# Editing a minibinder against a Stenotrophomonas DUF4292 protein

The starting design was an 80-residue minibinder of helices and strands, and the model could not place it reliably on its target, a DUF4292 domain-containing protein from Stenotrophomonas.

Target sequence: MTLCATACTADRGDRIGFDGVQITPCPDQQALERQLAGVTARLRVAFPEAYAGRRVSCDPLQVVVLLKGDTRYRTRTMQWPRGDITVSFVSGSLYSSKDLGTILGARTLDRWFPDPDGMSVDAVNGQLEVGAAGDAKFSRYQAAAREAEKALGVPIVVKRKRGTIRL

Starting design: MYLLFVKWEGQIYELEAKDLDELNELIRQLAEAPKEELEEFFSQVPPTEDVSQEEFDMQFAIGGISASNGVLMFAVKVDN

Backbone model:
């Protein structure tokens, strides 16, 4: 792993429960994320080939919708009781949420990560995350991730996990 | 200024409103219009090419208005 801390730089507005990335929410961010939960669900269902995630930030209130491809969409303002929300679109994501989910669902990663301590999609960063509890597994999985990344063309990040809290 | 994008019977139209009051009134009129009035109105307005079907559907999914007469709408504020 040549860049061990890069995940921290892309986490504007995202919450990441297991990877230790610092989250600095604004006062309205949780409410905005709740307001947008339905939007996120609709986009993932209706546009599975294009939707690649979203970023939420405050001051100003804005939502950035990440898209695969090169289509340009208009920035708009949504009215919300707590203030107007700017919604903009950033194209050029390498992988849609569907692409990453397909890779996970096909169990394509099993040959490189036979006993992972969690696997997930990070749609904001366009990458797959693989958990590794313990130093030996973490080191082994970092090497495997480089090989799998070359084979799949998809960024893979290995996250160190604490020991099992429960079975 | 606002642009109101309207989808009706598969075609997308673009209307202008100078301010929020005009926008809300336009939305209300379109949402309450009977089919015959919509047919007459949109027969004399060309569909827009400024927004594709795909963009309309994306923008509408983020936040739009669905009226019982079949009209779908979303608006954008145009700066400057």
């Amino acid at each position: 792993m040549t860049l061990c801390a890069t995940a921290c730089t892309a986490d504007r507005g995202d919450r990441i429960g297991f990877d230790g990335v610092q989250i600095t929410p604004c006062p309205d961010q949780q409410a905005l994320e709740r307001q947008l939960a339905g939007v996120t669900a609709r986009l993932r269902v209706a546009f599975p080939e294009a939707y690649a995630g979203r970023r939420v930030s405050c001051d100003p209130l804005q939502v950035v919708v990440l898209l695969k491809g090169d289509t340009r969409y208009r920035t708009r303002t949504m009215q919300w009781p707590r203030g107007d929300i700017t919604v903009s679109f950033v194209s050029g994501s390498l992988y849609s949420s569907k692409d990453l989910g397909t890779i996970l669902g096909a169990r394509t990663l099993d040959r490189w990560f036979p006993d992972p301590d969690g696997m997930s999609v990070d749609a904001v960063n366009g990458q797959l995350e693989v958990g590794a509890a313990g130093d030996a597994k973490f080191s082994r999985y970092q090497a495997a991730a480089r090989e799998a990344e070359k084979a799949l063309g998809v960024p893979i990040v290995v996250k160190r996990k604490r020991g099992t809290i429960r079975l | 200024m606002y642009l109101l994008f309207v989808k009706w019977e598969g075609q997308i139209y673009e209307l202008e409103a100078k301010d929020l009051d005009e926008l809300n009134e336009l939305i209300r009129q379109l949402a309450e219009a009977p089919k015959e009035e919509l047919e007459e109105f949109f027969s004399q307005v060309p569909p827009t090419e400024d927004v594709s079907q795909e963009e309309f559907d994306m923008q509408f999914a983020i936040g739009g208005i669905s009226a019982s007469n079949g009209v779908l709408m979303f608006a954008v504020k145009v700066d400057n």

Every structure and outcome described here was predicted by a model, and none was checked by experiment. Each candidate was made from the working design, meaning the best one so far. Edited residues always belong to the binder, and target residues are marked as such.

1. The first candidate changed Glu55 to Phe and Met58 to Val in helix 3, and Val76 to Tyr in strand 4. None of these residues had a dependable target partner. The candidate was less likely to bind, by the model, and was dropped. It too lacked a settled position, so no contacts explained the decline.

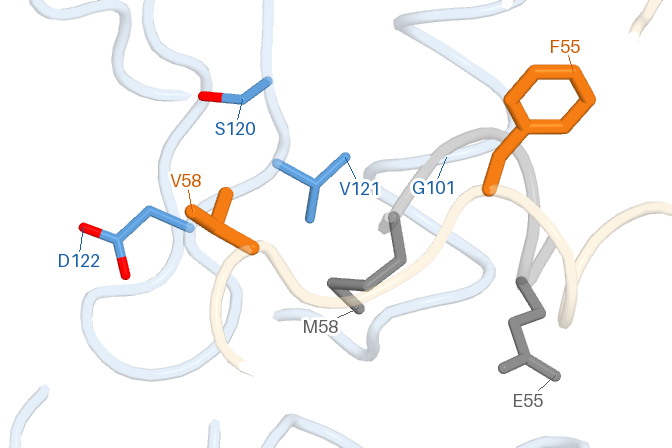
Met58 to Val and Glu55 to Phe, with the old binder overlaid on the new pose, showing old side chains in gray, new ones in orange, and target Gly101, Ser120, Val121 and Asp122 in blue. In every panel, a dashed line is a polar contact in that particular model; the text counts only contacts that most of the models share.

2. Glu55 to Pro and Asp57 to Tyr replaced two helix 3 acids that had no defined contacts. These edits were predicted to diminish binding, and the starting design stayed. Placement remained uncertain. Proline lacks the backbone NH that helical hydrogen bonding uses, which may have contributed.

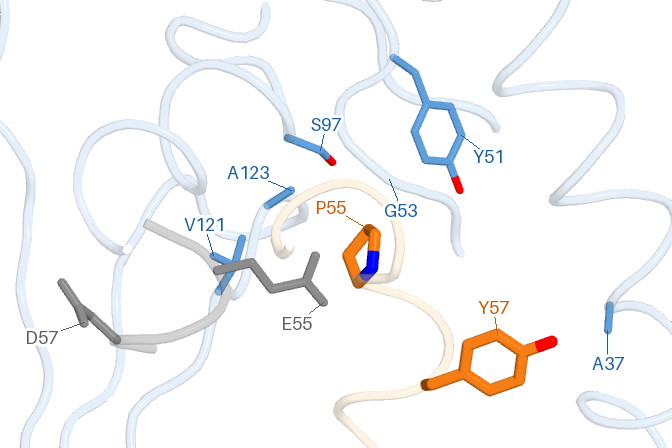
Glu55 to Pro and Asp57 to Tyr, with the old binder overlaid on the new pose, beside target Ala37, Tyr51, Ser97 and Val121.

3. Next came Phe5 to Tyr in strand 1, Asn24 to Gln in helix 1 and Ser68 to Asp in a loop, all at positions without known partners. The modelled interface improved greatly, and this became the working design. The binder now had a defined position, with helix 3 against target Phe47, Tyr73, Arg76 and Phe89. Yet none of the new residues touched the target consistently, so the benefit was perhaps indirect, through the binder's own fold.

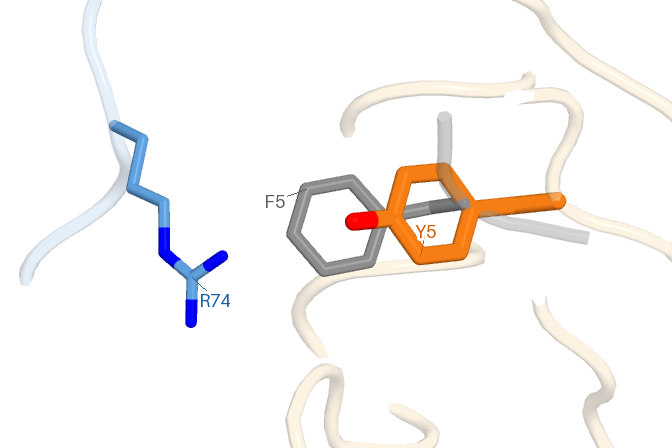
Phe5 to Tyr, shown with target Arg74.

4. Val51 to Trp, in a loop, accompanied Glu54 to Leu and Ala61 to Leu in helix 3. Val51 had grazed target Arg74, Glu54 had brushed target Thr71 and Tyr73, and the Ala61 backbone had hydrogen-bonded to target Arg42. Predicted binding was much weaker, and the edits were discarded. The model no longer settled on a placement, possibly because of the bulky tryptophan or the lost acid.

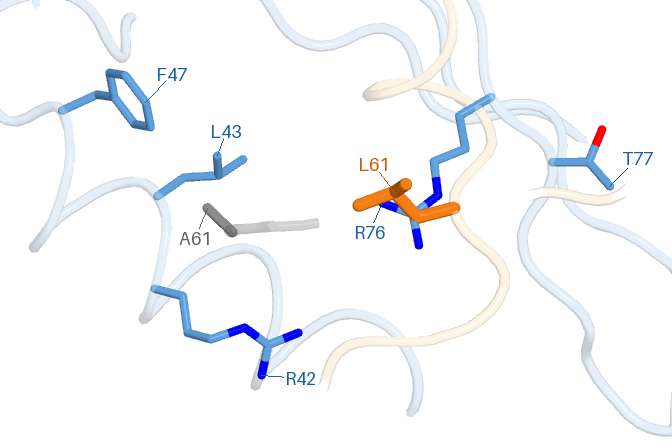
Ala61 to Leu, overlaid on the earlier pose, with target Arg42, Leu43 and Phe47.

5. This candidate paired Glu54 to Met with Met58 to Val. Glu54 had lain at the interface rim, while Met58 had nestled against target Phe47, Leu67, Tyr73 and Phe89. By the model, binding became far less likely, so the working design stood. No reliable placement survived. Short, branched valine probably could not reach across that hydrophobic patch as methionine did, although the edits were not separated.

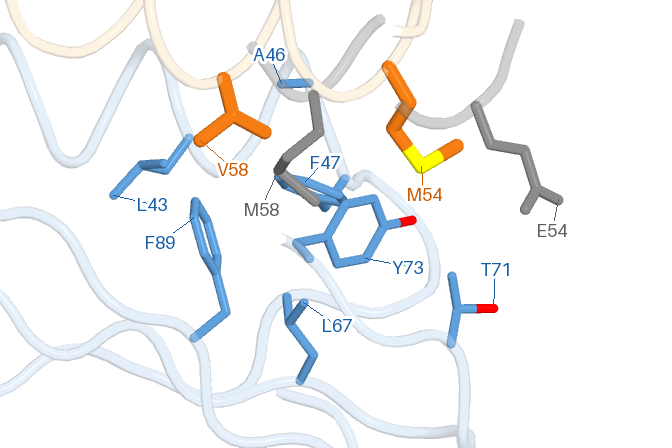
Met58 to Val and Glu54 to Met, with target Phe47, Leu67, Tyr73 and Phe89.

6. Glu55 to Lys was combined with Gly63 to Glu in a loop and Phe74 to Tyr in strand 4. Glu55 had rested on target Tyr73 and hydrogen-bonded to the backbone of target Arg74. Target Arg76 had bonded to the binder's Gly63 backbone and touched its Phe74. The modelled interface deteriorated sharply, and nothing was kept. The binder's position became uncertain, and a lysine near two target arginines may have been repelled.

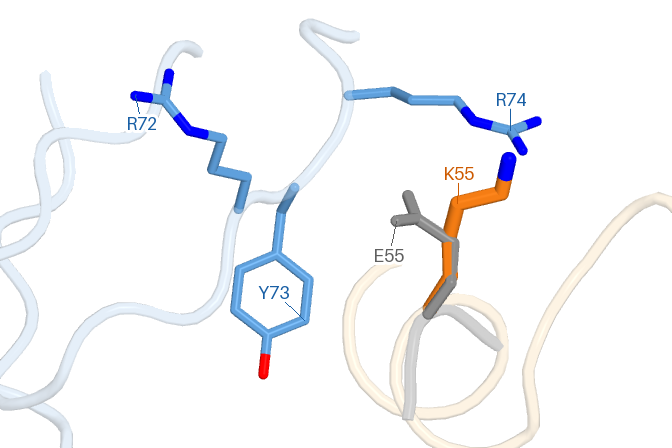
Glu55 to Lys, overlaid on the earlier pose, with target Arg72, Tyr73 and Arg74.

7. Glu54 to Val and Glu55 to Leu exchanged both acids beside target Tyr73 for hydrophobic residues. The pair was predicted to diminish binding greatly and was set aside. The model could not position this candidate with confidence. Negative charge plausibly suited this arginine-rich edge of the target.

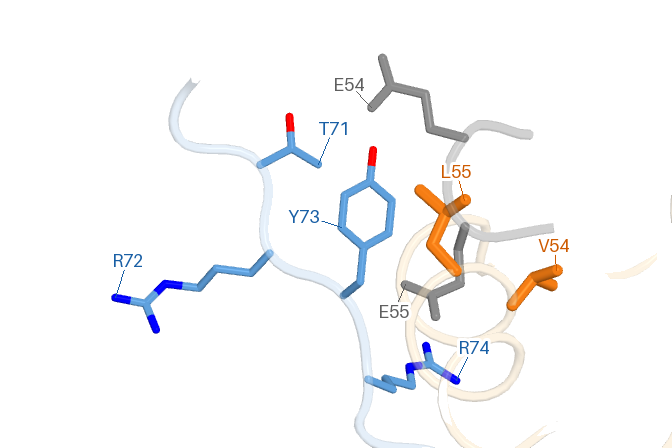
Glu55 to Leu and Glu54 to Val, overlaid on the earlier pose, with target Thr71, Arg72, Tyr73 and Arg74.

8. Glu55 to Leu returned alongside Gln59 to Arg, also in helix 3, and Gly63 to Tyr. Glu55 and Gln59 had hydrogen-bonded to the backbone of target Arg74, and the Gln59 and Gly63 backbones to target Arg76. The candidate was predicted to bind far more weakly and was not retained. It had no dependable pose. Added positive charge near the target's arginines or a large ring replacing flexible glycine could each have been responsible.

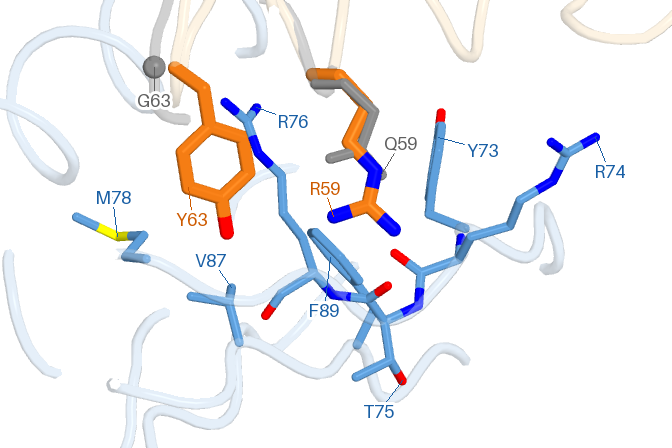
Gln59 to Arg and Gly63 to Tyr, overlaid on the earlier pose, with target Arg74, Arg76 and Met78.

9. Here the edits were Glu54 to Asp and Ile62 to Leu in helix 3, and Ala75 to Leu in strand 4. Ile62 had lain against target Leu43, Arg76, Met78, Val87 and Phe89, while the other two made only glancing contacts. The modelled interface deteriorated, leaving the working design unchanged. Asp54 and Leu75 remained marginal, and Leu62 lost target Met78 while keeping the other partners. Side-chain shape may therefore have mattered at position 62.

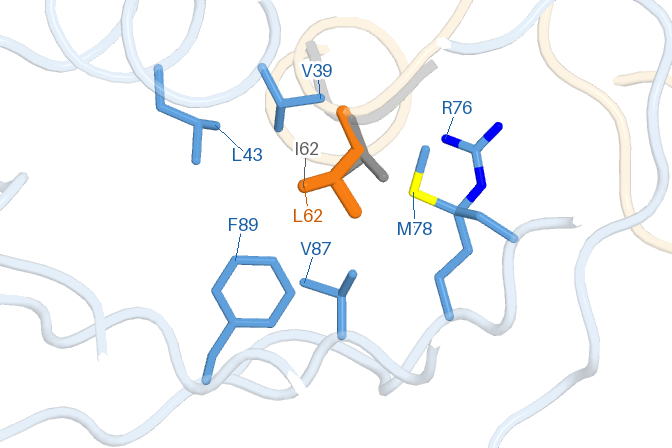
Ile62 to Leu, with the old binder overlaid on the new pose, among target Leu43, Met78, Val87 and Phe89.

10. Ala61 to Phe and Ile62 to Val altered neighbours whose backbones had hydrogen-bonded to target Arg42, with Ile62 also occupying the hydrophobic patch. The model rated this candidate much less likely to bind, and it was dropped. No clear placement emerged. Valine may have underfilled the patch, or the rigid phenylalanine may have crowded the target's helix.

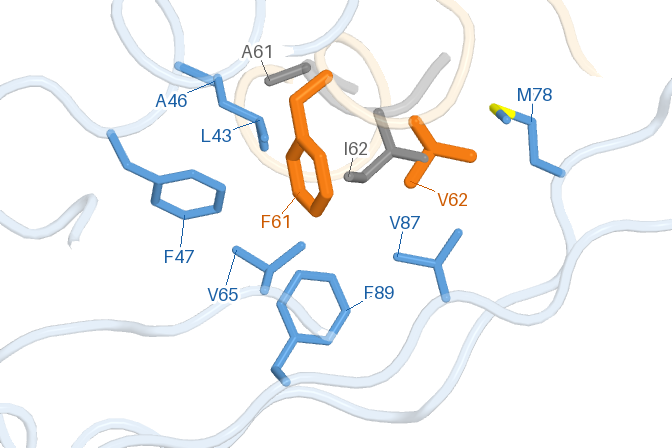
Ile62 to Val and Ala61 to Phe, with target Leu43, Phe47, Met78 and Val87.

11. Glu54 to Ala trimmed a rim residue, and Met58 to Tyr replaced the side chain lying on target Phe47, Leu67, Tyr73 and Phe89. Predicted binding diminished steeply, and neither edit was carried forward. The pose was again unresolved. A stiff ring with a polar hydroxyl probably fitted this surface less readily than flexible methionine.

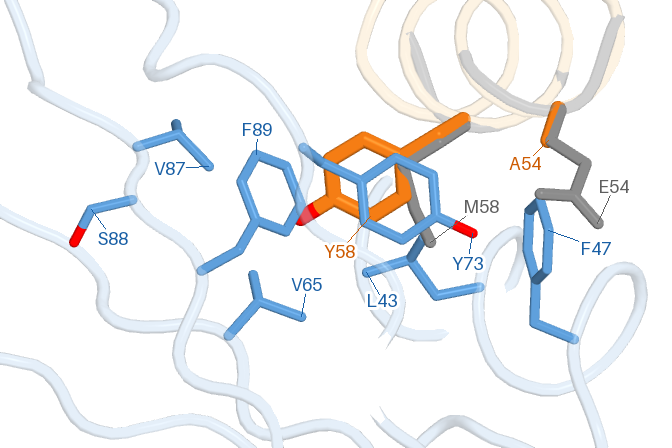
Met58 to Tyr and Glu54 to Ala, overlaid on the earlier pose, with target Phe47, Tyr73 and Phe89.

12. Gln59 to Leu came with Ala61 to Leu. Gln59 had made hydrogen bonds with target Arg74 and Arg76, and Ala61 had offered only its backbone bond to target Arg42. Together the edits were predicted to boost binding, giving a new working design. The binder shifted, with Leu59 against target Arg76, Met78, Val87 and Phe89, and Leu61 against target Arg42, Leu43 and Phe47. Binder Glu55 traded its bond to the target Arg74 backbone for a salt bridge with target Arg76. Burying more hydrophobic surface likely outweighed the lost hydrogen bonds. Leu61 had also appeared in candidate 4, a reminder that a combined result says little about each edit.

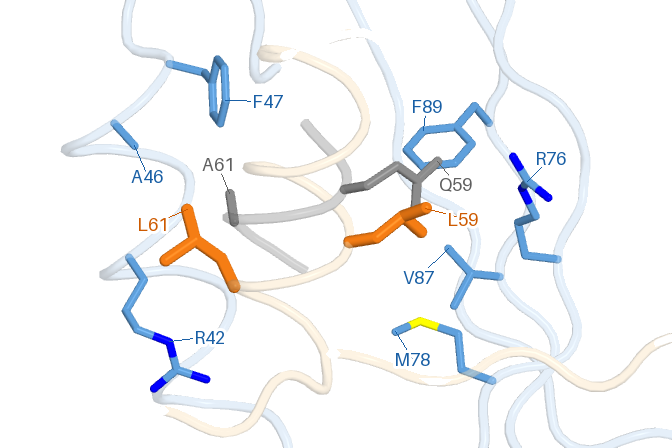
Gln59 to Leu and Ala61 to Leu, with target Arg42, Phe47, Arg76, Met78 and Phe89.

13. Ile27 to Lys changed a helix 1 residue with no lasting target contact, and Leu61 to Gln changed one touching target Arg42, Leu43 and Phe47. This candidate was predicted to bind more tightly and became the working design. Lys27 hydrogen-bonded to target Gln79, while Gln61 kept leucine's partners and added target Ala46. Binder Ile62 also gained packing against target Leu43 and Phe89, though some contacts elsewhere lapsed. Either the new hydrogen bond or a better-seated helix 3 could explain the gain.

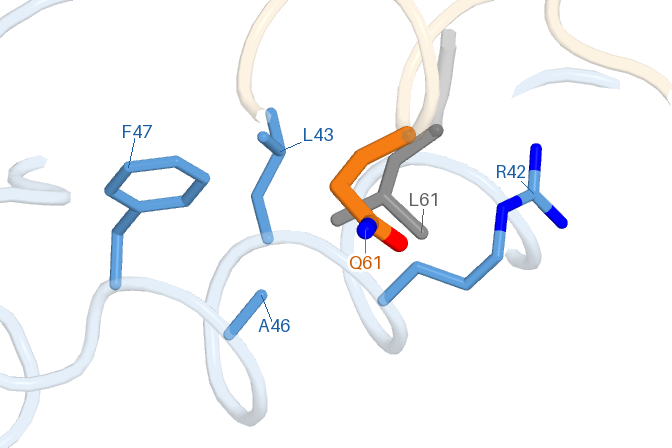
Leu61 to Gln, with target Arg42, Leu43, Ala46 and Phe47.

14. Leu20 to Val and Leu23 to Lys replaced two helix 1 leucines that had pressed against target Gln79. The modelled interface deteriorated markedly, so the leucines stayed. Val20 lost steady contact. Lys23 touched and hydrogen-bonded to target Gln79, but binder Lys27 lost its own bond there. The candidate seemingly gave up packing merely to exchange one hydrogen bond for another.

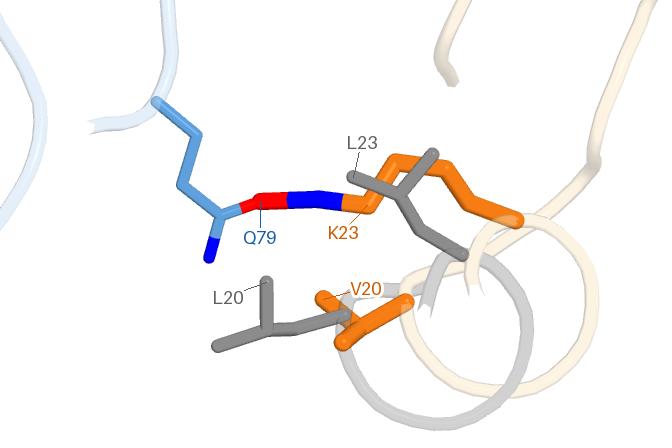
Leu23 to Lys and Leu20 to Val, with target Gln79.

15. Gln24 to Asn, Leu59 to Gln and Gln61 to Ala restored three starting residues. Gln24 had skimmed target Gln79, Leu59 had touched target Arg76, Met78 and Phe89, and Gln61 had lain along the target's helix. Binding was far less likely, by the model, and the reversions were rejected. Earlier hydrogen bonds to target Arg74 and Arg76 returned, but Ala61 kept only its backbone bond, and binder Tyr2, Leu20 and Leu23 no longer packed against target Gln79. The polar contacts apparently could not replace that packing.

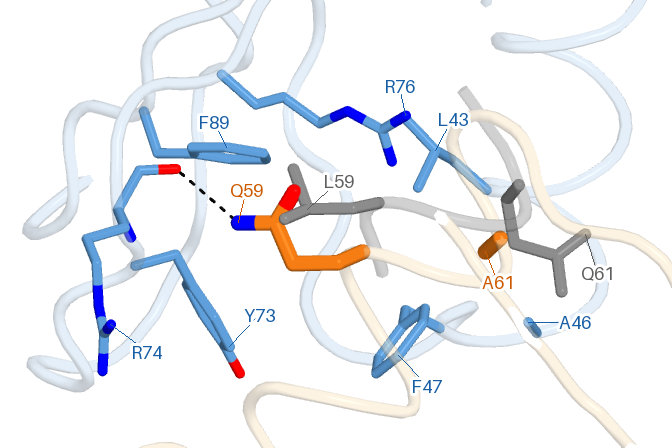
Gln61 to Ala and Leu59 to Gln, with target Leu43, Phe47, Arg74 and Arg76.

16. Met58 to Asp, Gly63 to Ala and Phe74 to Val were tried together. Met58 had covered the hydrophobic patch, Gly63 had lightly touched target Met78, Gln79 and Trp80, and Phe74 had leaned on target Met78. The candidate was predicted to bind much more weakly and was discarded. Its placement was unreliable. Burying a charged aspartate among nonpolar side chains was the likeliest cost, though the other edits may have added to it.

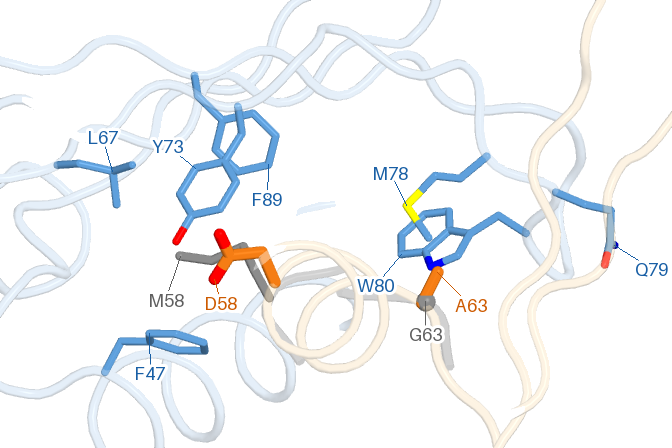
Met58 to Asp and Gly63 to Ala, overlaid on the earlier pose, with target Phe47, Tyr73, Met78 and Trp80.

17. Ala75 to Tyr and Lys77 to Ser both fell in strand 4. The old residues had made backbone-to-backbone hydrogen bonds with target Gln79 and Thr77 respectively, and Lys77 had formed a salt bridge with target Asp84. The edits were predicted to diminish binding severely and were not kept. Ser77 held its backbone bond but lost the salt bridge. Tyr75 touched target Gln79 without the backbone bond, and its bulk may have displaced binder Tyr2, Leu20 and Leu23, which all lost their packing there.

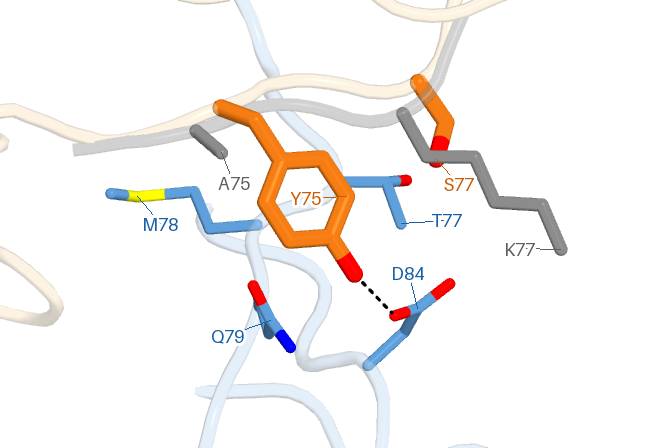
Ala75 to Tyr and Lys77 to Ser, with target Thr77, Met78, Gln79 and Asp84.

18. This candidate carried Gln24 to Gly, Glu55 to Ile and Met58 to Phe. Gln24 had grazed target Gln79, Glu55 had formed salt bridges with target Arg74 and Arg76, and Met58 had occupied the hydrophobic patch. The modelled interface deteriorated, and the working design remained. In a shifted pose, Gly24 had no steady partner, Ile55 touched target Phe47 and Tyr73, and Phe58 met target Val39, Arg42, Leu43, Val87 and Phe89. The new packing probably did not repay the lost salt bridges, and glycine may have loosened helix 1.

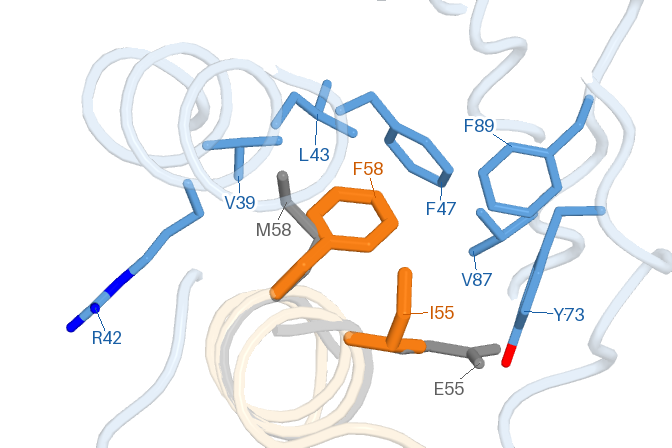
Met58 to Phe and Glu55 to Ile, with the old binder overlaid on the new pose, among target Val39, Leu43, Phe47, Tyr73 and Phe89.

The best design overall was candidate 13, which had a confidently modelled interface and was predicted to be far more likely to bind than the start. Its net edits were Phe5 to Tyr, Asn24 to Gln, Ile27 to Lys, Gln59 to Leu, Ala61 to Gln and Ser68 to Asp.

Final design: MYLLYVKWEGQIYELEAKDLDELQELKRQLAEAPKEELEEFFSQVPPTEDVSQEEFDMLFQIGGISADNGVLMFAVKVDN

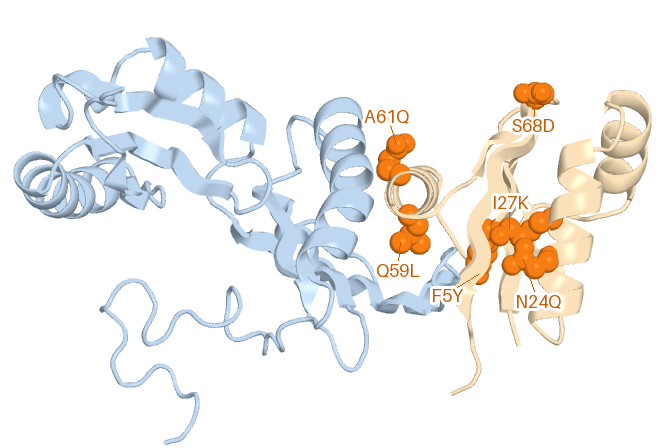
The whole final complex, with the target in pale blue, the binder in pale orange and side chains that differ from the start as orange spheres.

The predictions favored a binder whose helix 3 covered the hydrophobic surface around target Leu43, Phe47, Met78 and Phe89. That meant flexible methionine at binder position 58, leucine at 59 and isoleucine at 62, with glutamine or leucine at 61 along the target's helix. At the rim they favored acids, with binder Glu54 hydrogen-bonding to target Tyr73 and binder Glu55 pairing with target Arg74 and Arg76. In strand 4, a small Ala75 and a positive Lys77 paired with the target's strand, the lysine also reaching target Asp84. Binder Tyr2, Leu20, Leu23 and Lys27 gathered around target Gln79.

Because edits always came in groups, the cautions for single positions are inferences. The predictions disfavored candidates that removed the binder's rim acids, put short, charged or aromatic residues at 58, reshaped Ile62, replaced Gly63, or disturbed the strand pairing and the packing around target Gln79.